Side-chain changes in a nanobody against TrmB

The target was TrmB, a sugar-specific transcriptional regulator from Haloferacales, possibly represented here by a single domain: MQQTVPTIEVPGELNSPAAKLVYLYLTTHDGASITDLQDGLEMKKISLYSILGTLSKRGFVRQDEERYHIAN

The starting binder was a nanobody: QVQLQESGGGSVQPGGSLTLSCAASGYTARIVLSGWFRQAPGKENEGVAAIVMKDGSTTYADSVKGRFTISRDNAKDTVYLRMNSLKPEDTAIYYCASWRRNVETDEFYEYWGQGTQVTVSS

The site spanned helices and adjoining loops. Target Pro17, Leu21, Leu24 and Tyr25 offered nonpolar surface, while His29 and the charged Lys20, Asp39, Glu42 and Lys44 offered polar partners. All three binding loops of the nanobody, CDR1 to CDR3, made contact. Residues are numbered sequentially along each chain, not by an antibody scheme. Every structure and every verdict on binding came from computation, not measurement.

Step 1. With glutamate in place of Ser57 in CDR2, the binder was predicted to bind worse than the starting design. Serine had packed on target His29 and hydrogen-bonded to it, whereas glutamate found no steady partner. The pose shifted, and binder Arg30 lost its salt bridge to target Glu42. A long, charged side chain probably fitted poorly here.

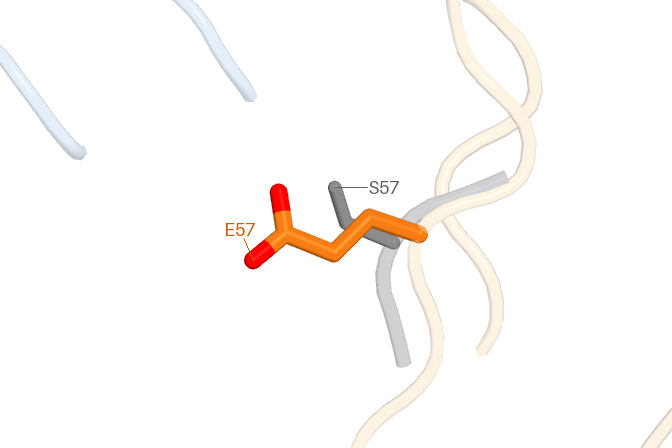
Glutamate in place of Ser57, with the old binder laid onto the new pose and no target residue near enough to draw; close-ups show old side chains in gray, new ones in orange and target residues in blue. These views use one predicted model apiece and draw its polar contacts as dashes; the description keeps to bonds found in a majority of the models.

Step 2. With glutamine in place of Lys54 in CDR2, the modelled complex formed about as readily. Lysine had packed on target Asp39 and hydrogen-bonded to its backbone, while glutamine rested on target Gly40. The positive charge appeared dispensable, but the starting design remained the running best.

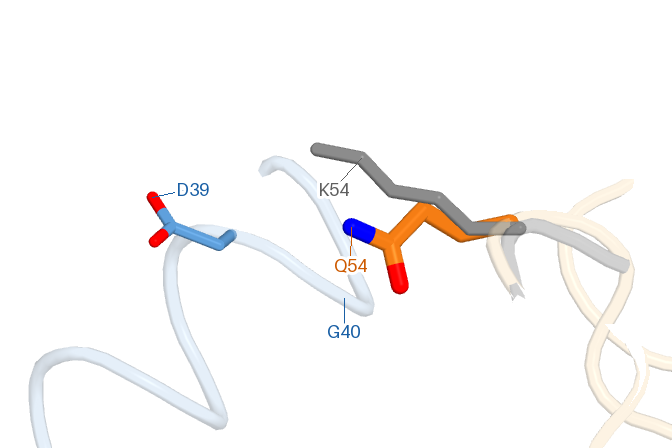
Glutamine in place of Lys54, with target Asp39 and Gly40.

Step 3. For alanine in place of Ser57, predicted affinity improved. Alanine still packed on target His29 but gave up the hydrogen bond, and binder Lys54 stopped packing on target Asp39. These losses do not explain the gain, though a small side chain with no hydroxyl to strip of water may have suited the spot. This became the running best.

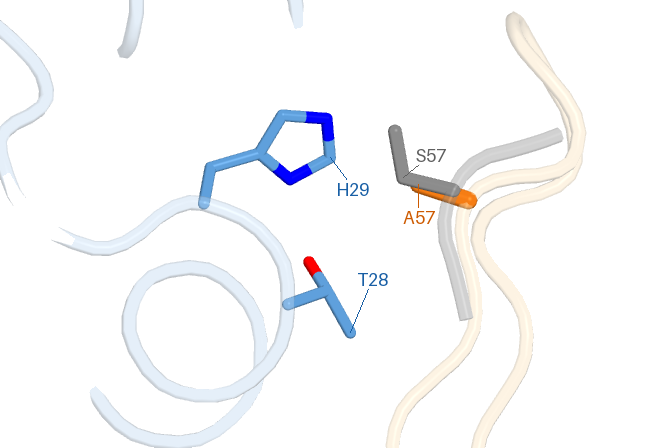
Alanine in place of Ser57, with target Thr28 and His29.

Step 4. Leucine in place of Val52 in CDR2 was expected to lower affinity sharply. Valine had nestled against target Tyr25, Thr28 and His29, and leucine kept Tyr25 and His29 but lost Thr28. Both are hydrophobic, so leucine's extra length and different branching were the likelier problem. Valine stayed.

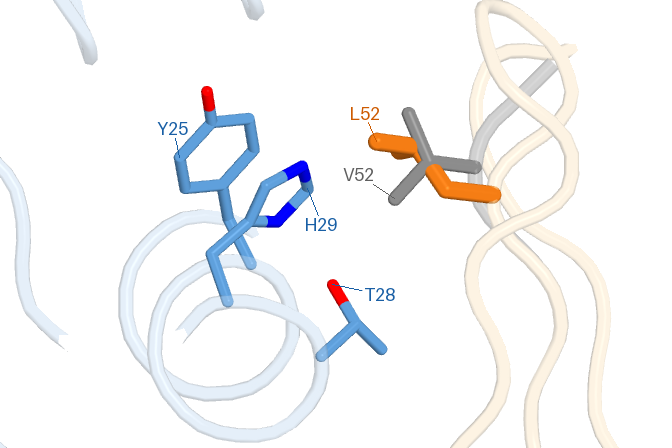
Leucine in place of Val52, with target Tyr25, Thr28 and His29.

Step 5. Next came glutamine in place of Asp106 and tyrosine in place of Phe108, both in CDR3. Together they helped predicted binding. Tyrosine preserved the ring's packing on target Ala18, Leu21 and Met43 and added hydrogen bonds to the backbone of Leu41 and Glu42. Aspartate had packed on target Lys44, while glutamine only grazed Glu42 and Lys44. The new hydroxyl offered a plausible explanation, but neither change was tested alone. Both entered the running best.

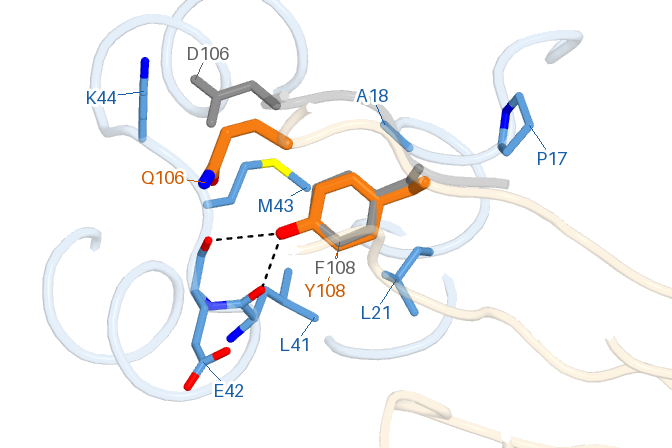
Glutamine in place of Asp106 and tyrosine in place of Phe108, with target Ala18, Leu21 and Leu41 to Lys44.

Step 6. Bearing arginine in place of Asp55 in CDR2, the binder was predicted to bind far less strongly. Aspartate's hydrogen bond to target His29 gave way to a salt bridge with target Asp39. The new charge pair evidently did not make up for what aspartate had supplied, and the change was dropped.

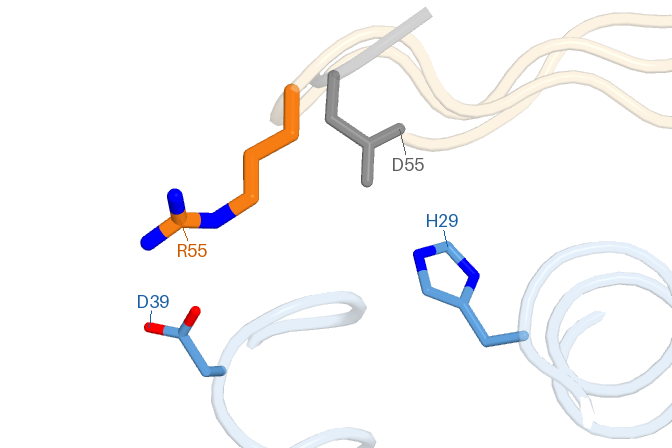
Arginine in place of Asp55, with target His29 and Asp39.

Step 7. The variant with isoleucine in place of Val52 bound far worse in the model. Isoleucine kept valine's contacts with target Tyr25, Thr28 and His29, and binder Val32 gained packing on target Leu41, so the contacts did not explain the drop. Taken with leucine, the result suggested little room for even one more carbon. Valine was retained.

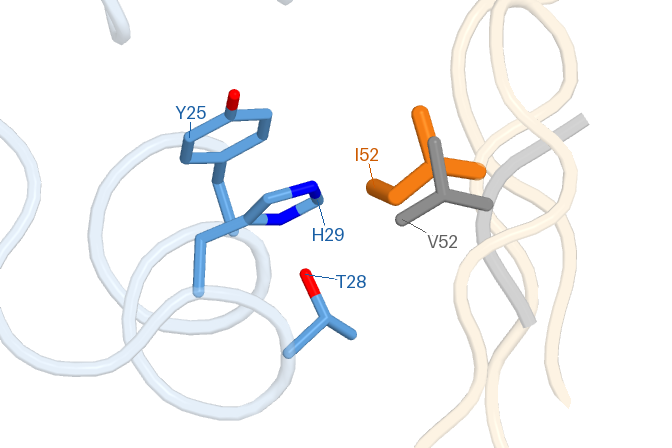
Isoleucine in place of Val52, with target Tyr25, Thr28 and His29.

Step 8. With proline in place of Ala57 and aspartate in place of Glu110 in CDR3, the complex was predicted to form far less readily. Alanine had by then only brushed target Thr28 and His29, while glutamate had packed on target Pro17 and Lys20 and formed a salt bridge with the lysine. No reliable pose emerged, so new contacts could not be read. Proline might have strained CDR2, or aspartate fallen short of Lys20. Neither was kept.

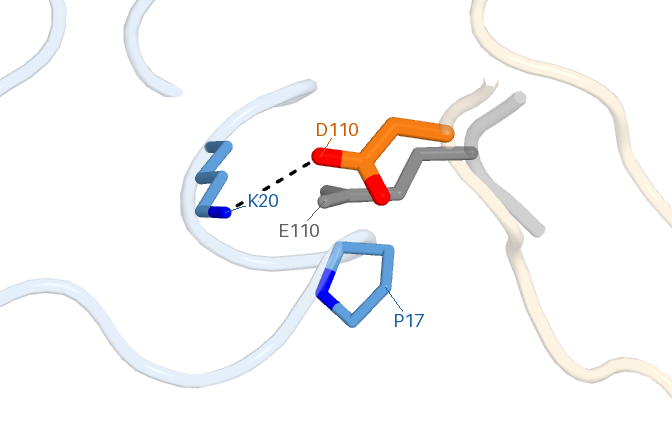
Aspartate in place of Glu110, with target Pro17 and Lys20.

Step 9. For valine in place of Tyr109 in CDR3, together with aspartate in place of Glu110, predicted affinity was severely compromised. Position 109 hardly met target Pro17 before or after. Aspartate still packed on Pro17 but lost both the packing and the salt bridge with target Lys20. This suggested that glutamate's reach mattered as well as its charge, although losing the tyrosine could also have hurt. Both changes were discarded.

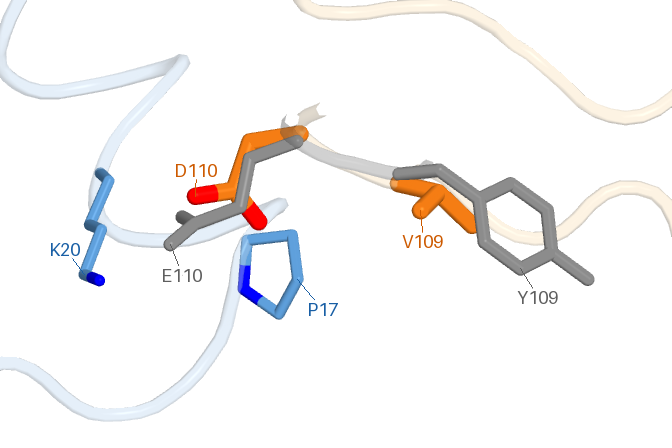
Valine in place of Tyr109 and aspartate in place of Glu110, with target Pro17 and Lys20.

Step 10. Alanine in place of Thr59 in CDR2 and serine in place of Arg101 in CDR3 were together expected to leave affinity about intact. Alanine packed on target Thr27 and Thr28 but lost Ile8 and the hydrogen bond to the Thr27 backbone. Serine replaced arginine's salt bridge, packing and backbone bond at target Glu42 with a simple hydrogen bond. Binder Gln106 gained a bond to target Ser47, while binder Tyr108 lost its bond to Leu41. Opposing effects may have cancelled, and the running best stood.

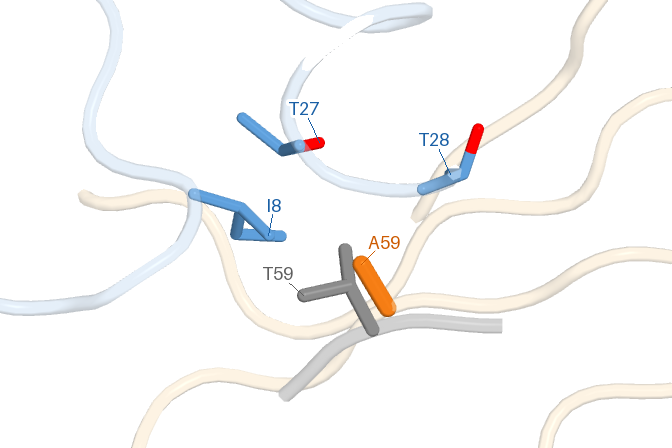
Alanine in place of Thr59, with target Ile8, Thr27 and Thr28.

Step 11. Now consider serine in place of Thr58 in CDR2, with tyrosine in place of Trp99 in CDR3. The pair hurt predicted binding badly. Either residue at 58 scarcely reached target Thr28. Tyrosine kept tryptophan's packing on target Lys20, Leu21 and Leu24, but neither packed on Pro17 nor bonded to its backbone. Losing the larger ring and its NH donor was the likelier cause, though it was not isolated. Neither change was carried forward.

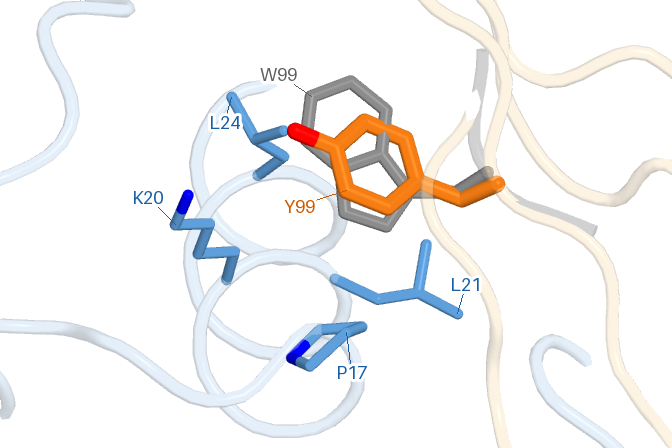
Tyrosine in place of Trp99, with target Pro17, Lys20, Leu21 and Leu24.

Step 12. Carrying arginine in place of Lys54, the binder bound with roughly unchanged predicted strength. Arginine kept the hydrogen bond to the backbone of target Asp39, while packing on target Ile8 passed from binder Thr59 to binder Asn45 and Trp112. Position 54 again seemed tolerant of a long polar side chain, and lysine stayed.

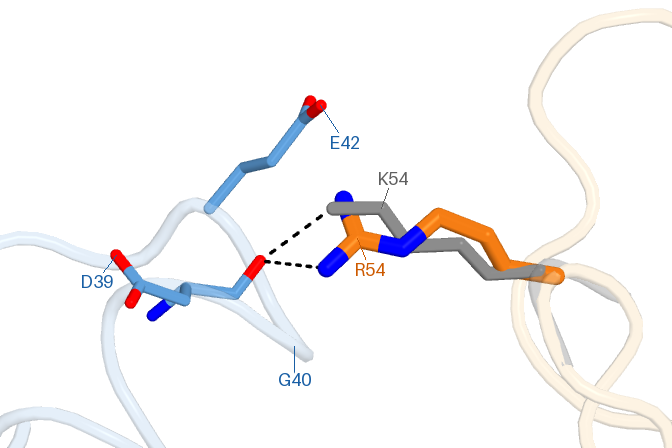
Arginine in place of Lys54, with target Asp39, Gly40 and Glu42.

Step 13. With threonine in place of Asp55, the binder was predicted to bind much worse. The hydrogen bond to target His29 disappeared, leaving only glancing contact with Tyr25 and His29. A neutral hydroxyl on a branched side chain apparently could not stand in for the carboxylate, so aspartate remained.

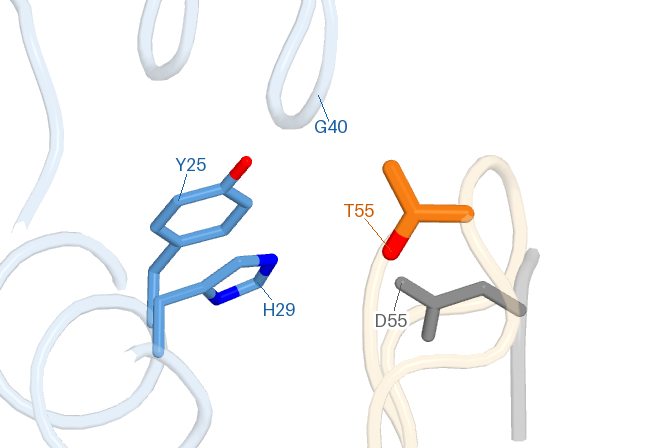
Threonine in place of Asp55, with target Tyr25, His29 and Gly40.

Step 14. With arginine in place of Gln106, the modelled complex formed about as readily as the running best. Arginine packed on target Lys44, which glutamine had only skimmed. Tolerating a positive charge beside a lysine suggested an exposed, undemanding position. Glutamine was kept.

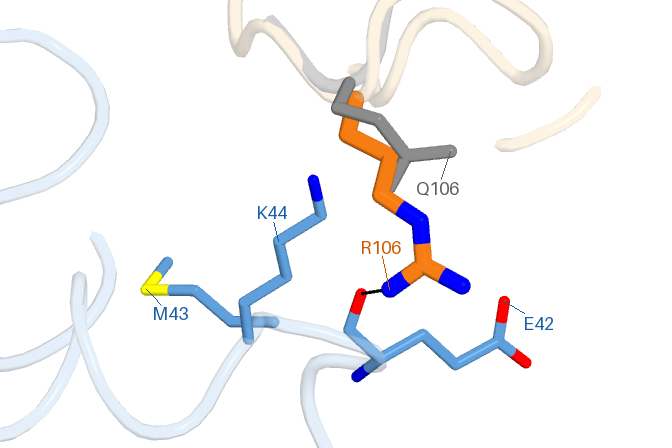
Arginine in place of Gln106, with target Glu42, Met43 and Lys44.

Step 15. For serine in place of Thr59, predicted affinity improved. Serine kept the packing on target Thr27 and Thr28 and lost that on Ile8. Where threonine had hydrogen-bonded to the backbone of Thr27, serine appeared to bond to its side chain. Removing the methyl group may have let the hydroxyl settle more favorably. This became the running best.

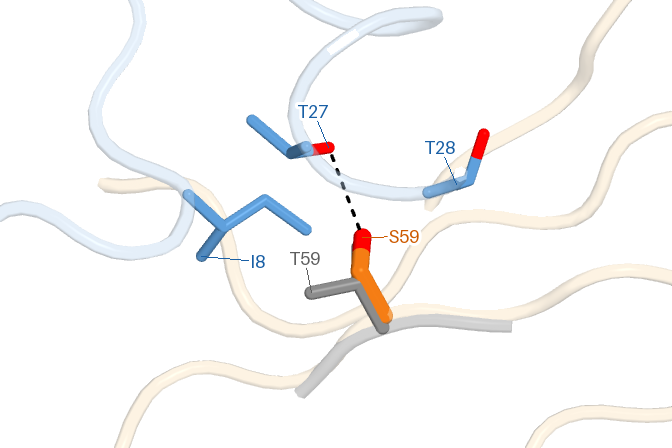
Serine in place of Thr59, with target Ile8, Thr27 and Thr28.

Step 16. Glutamine in place of Asp55 was expected to lower affinity greatly. It hydrogen-bonded to target Tyr25 instead of His29, and the pose moved. Binder Val52 lost His29, and binder Arg101 lost its bond to the backbone of target Glu42. Like arginine and threonine, glutamine gave up both the negative charge and the His29 bond, so either loss could have mattered. It was not kept.

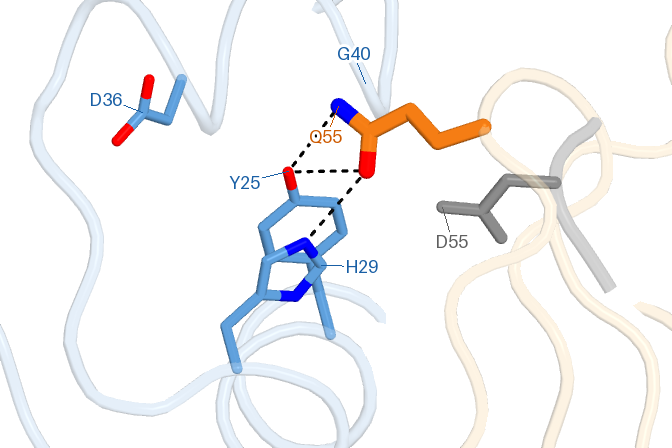
Glutamine in place of Asp55, with target Tyr25, His29, Asp36 and Gly40.

Step 17. Then came leucine in place of Ala57 and glutamine in place of Ser59. Together they did great harm to predicted binding. Leucine packed on target His29, which alanine had just grazed. Glutamine kept the packing on target Thr27 and Thr28, added Thr7 and bonded to the Thr27 backbone. The added contacts did not account for the decline, but bulk at either position may have crowded CDR2. Both small residues stayed.

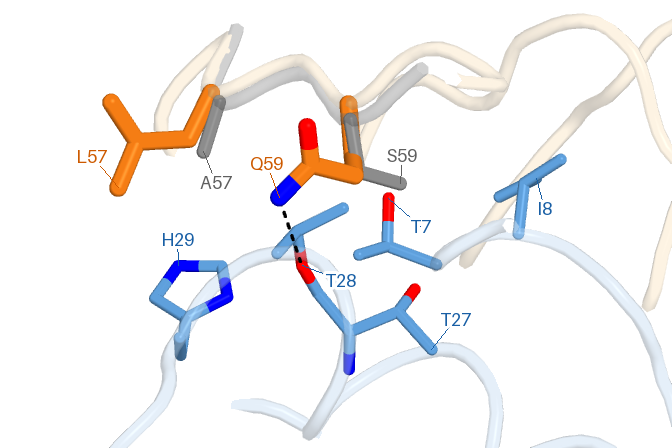
Leucine in place of Ala57 and glutamine in place of Ser59, with target Thr7, Ile8, Thr27, Thr28 and His29.

Step 18. Bearing proline in place of Val32 in CDR1, the binder was predicted to bind less strongly. Proline packed on target Leu21 as valine had, but binder Arg101 lost its packing and backbone bond at target Glu42. Proline's constrained backbone may have disturbed the neighboring CDR3, and valine was retained.

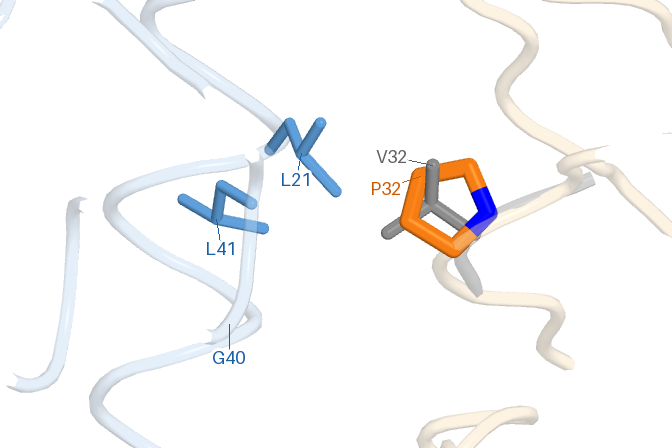
Proline in place of Val32, with target Leu21, Gly40 and Leu41.

The best design overall came from step 15 and carried Ala57, Ser59, Gln106 and Tyr108. It was predicted to bind far better than the start, with a confidently modelled interface.

Its sequence was: QVQLQESGGGSVQPGGSLTLSCAASGYTARIVLSGWFRQAPGKENEGVAAIVMKDGATSYADSVKGRFTISRDNAKDTVYLRMNSLKPEDTAIYYCASWRRNVETQEYYEYWGQGTQVTVSS

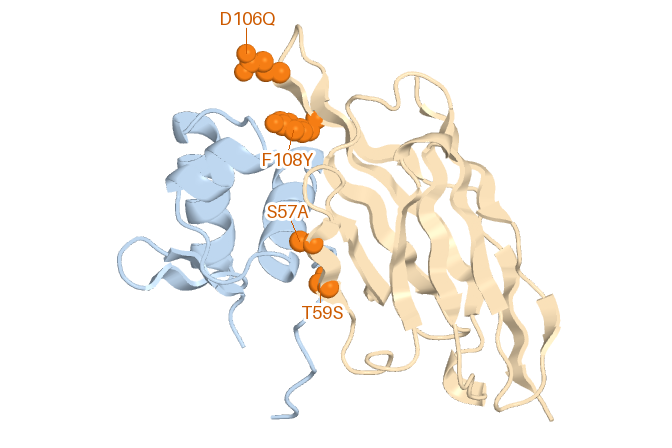
The final complex, with the target in pale blue, the binder in pale orange and side chains that differ from the start as orange spheres.

Against this target, the predictions favored a hydrophobic center with well-placed polar partners around it. Binder Val32, Leu33, framework Phe37, Trp99 and Tyr108 covered the surface around target Leu21 and Leu24, and both Trp99 and Tyr108 also bonded to target backbone. Glu110 supplied an acid long enough to reach target Lys20. Support for Trp99, Tyr108 and Glu110 came from paired changes, and Leu33 and Phe37 were never varied.

The clearest preferences lay in CDR2, facing target Tyr25 to His29: compact valine at 52, aspartate at 55 to bond with His29, alanine at 57 and a small hydroxyl at 59. Binder positions 54 and 106 accepted different polar residues, and Arg101 could be replaced in the one pairing tried. The predictions argued against enlarging 52, 57 or 59, replacing Asp55, shrinking Trp99 or Glu110, and putting proline at 32 or 57, though several of these were tried only in pairs. Extra contacts alone were a poor guide to predicted binding.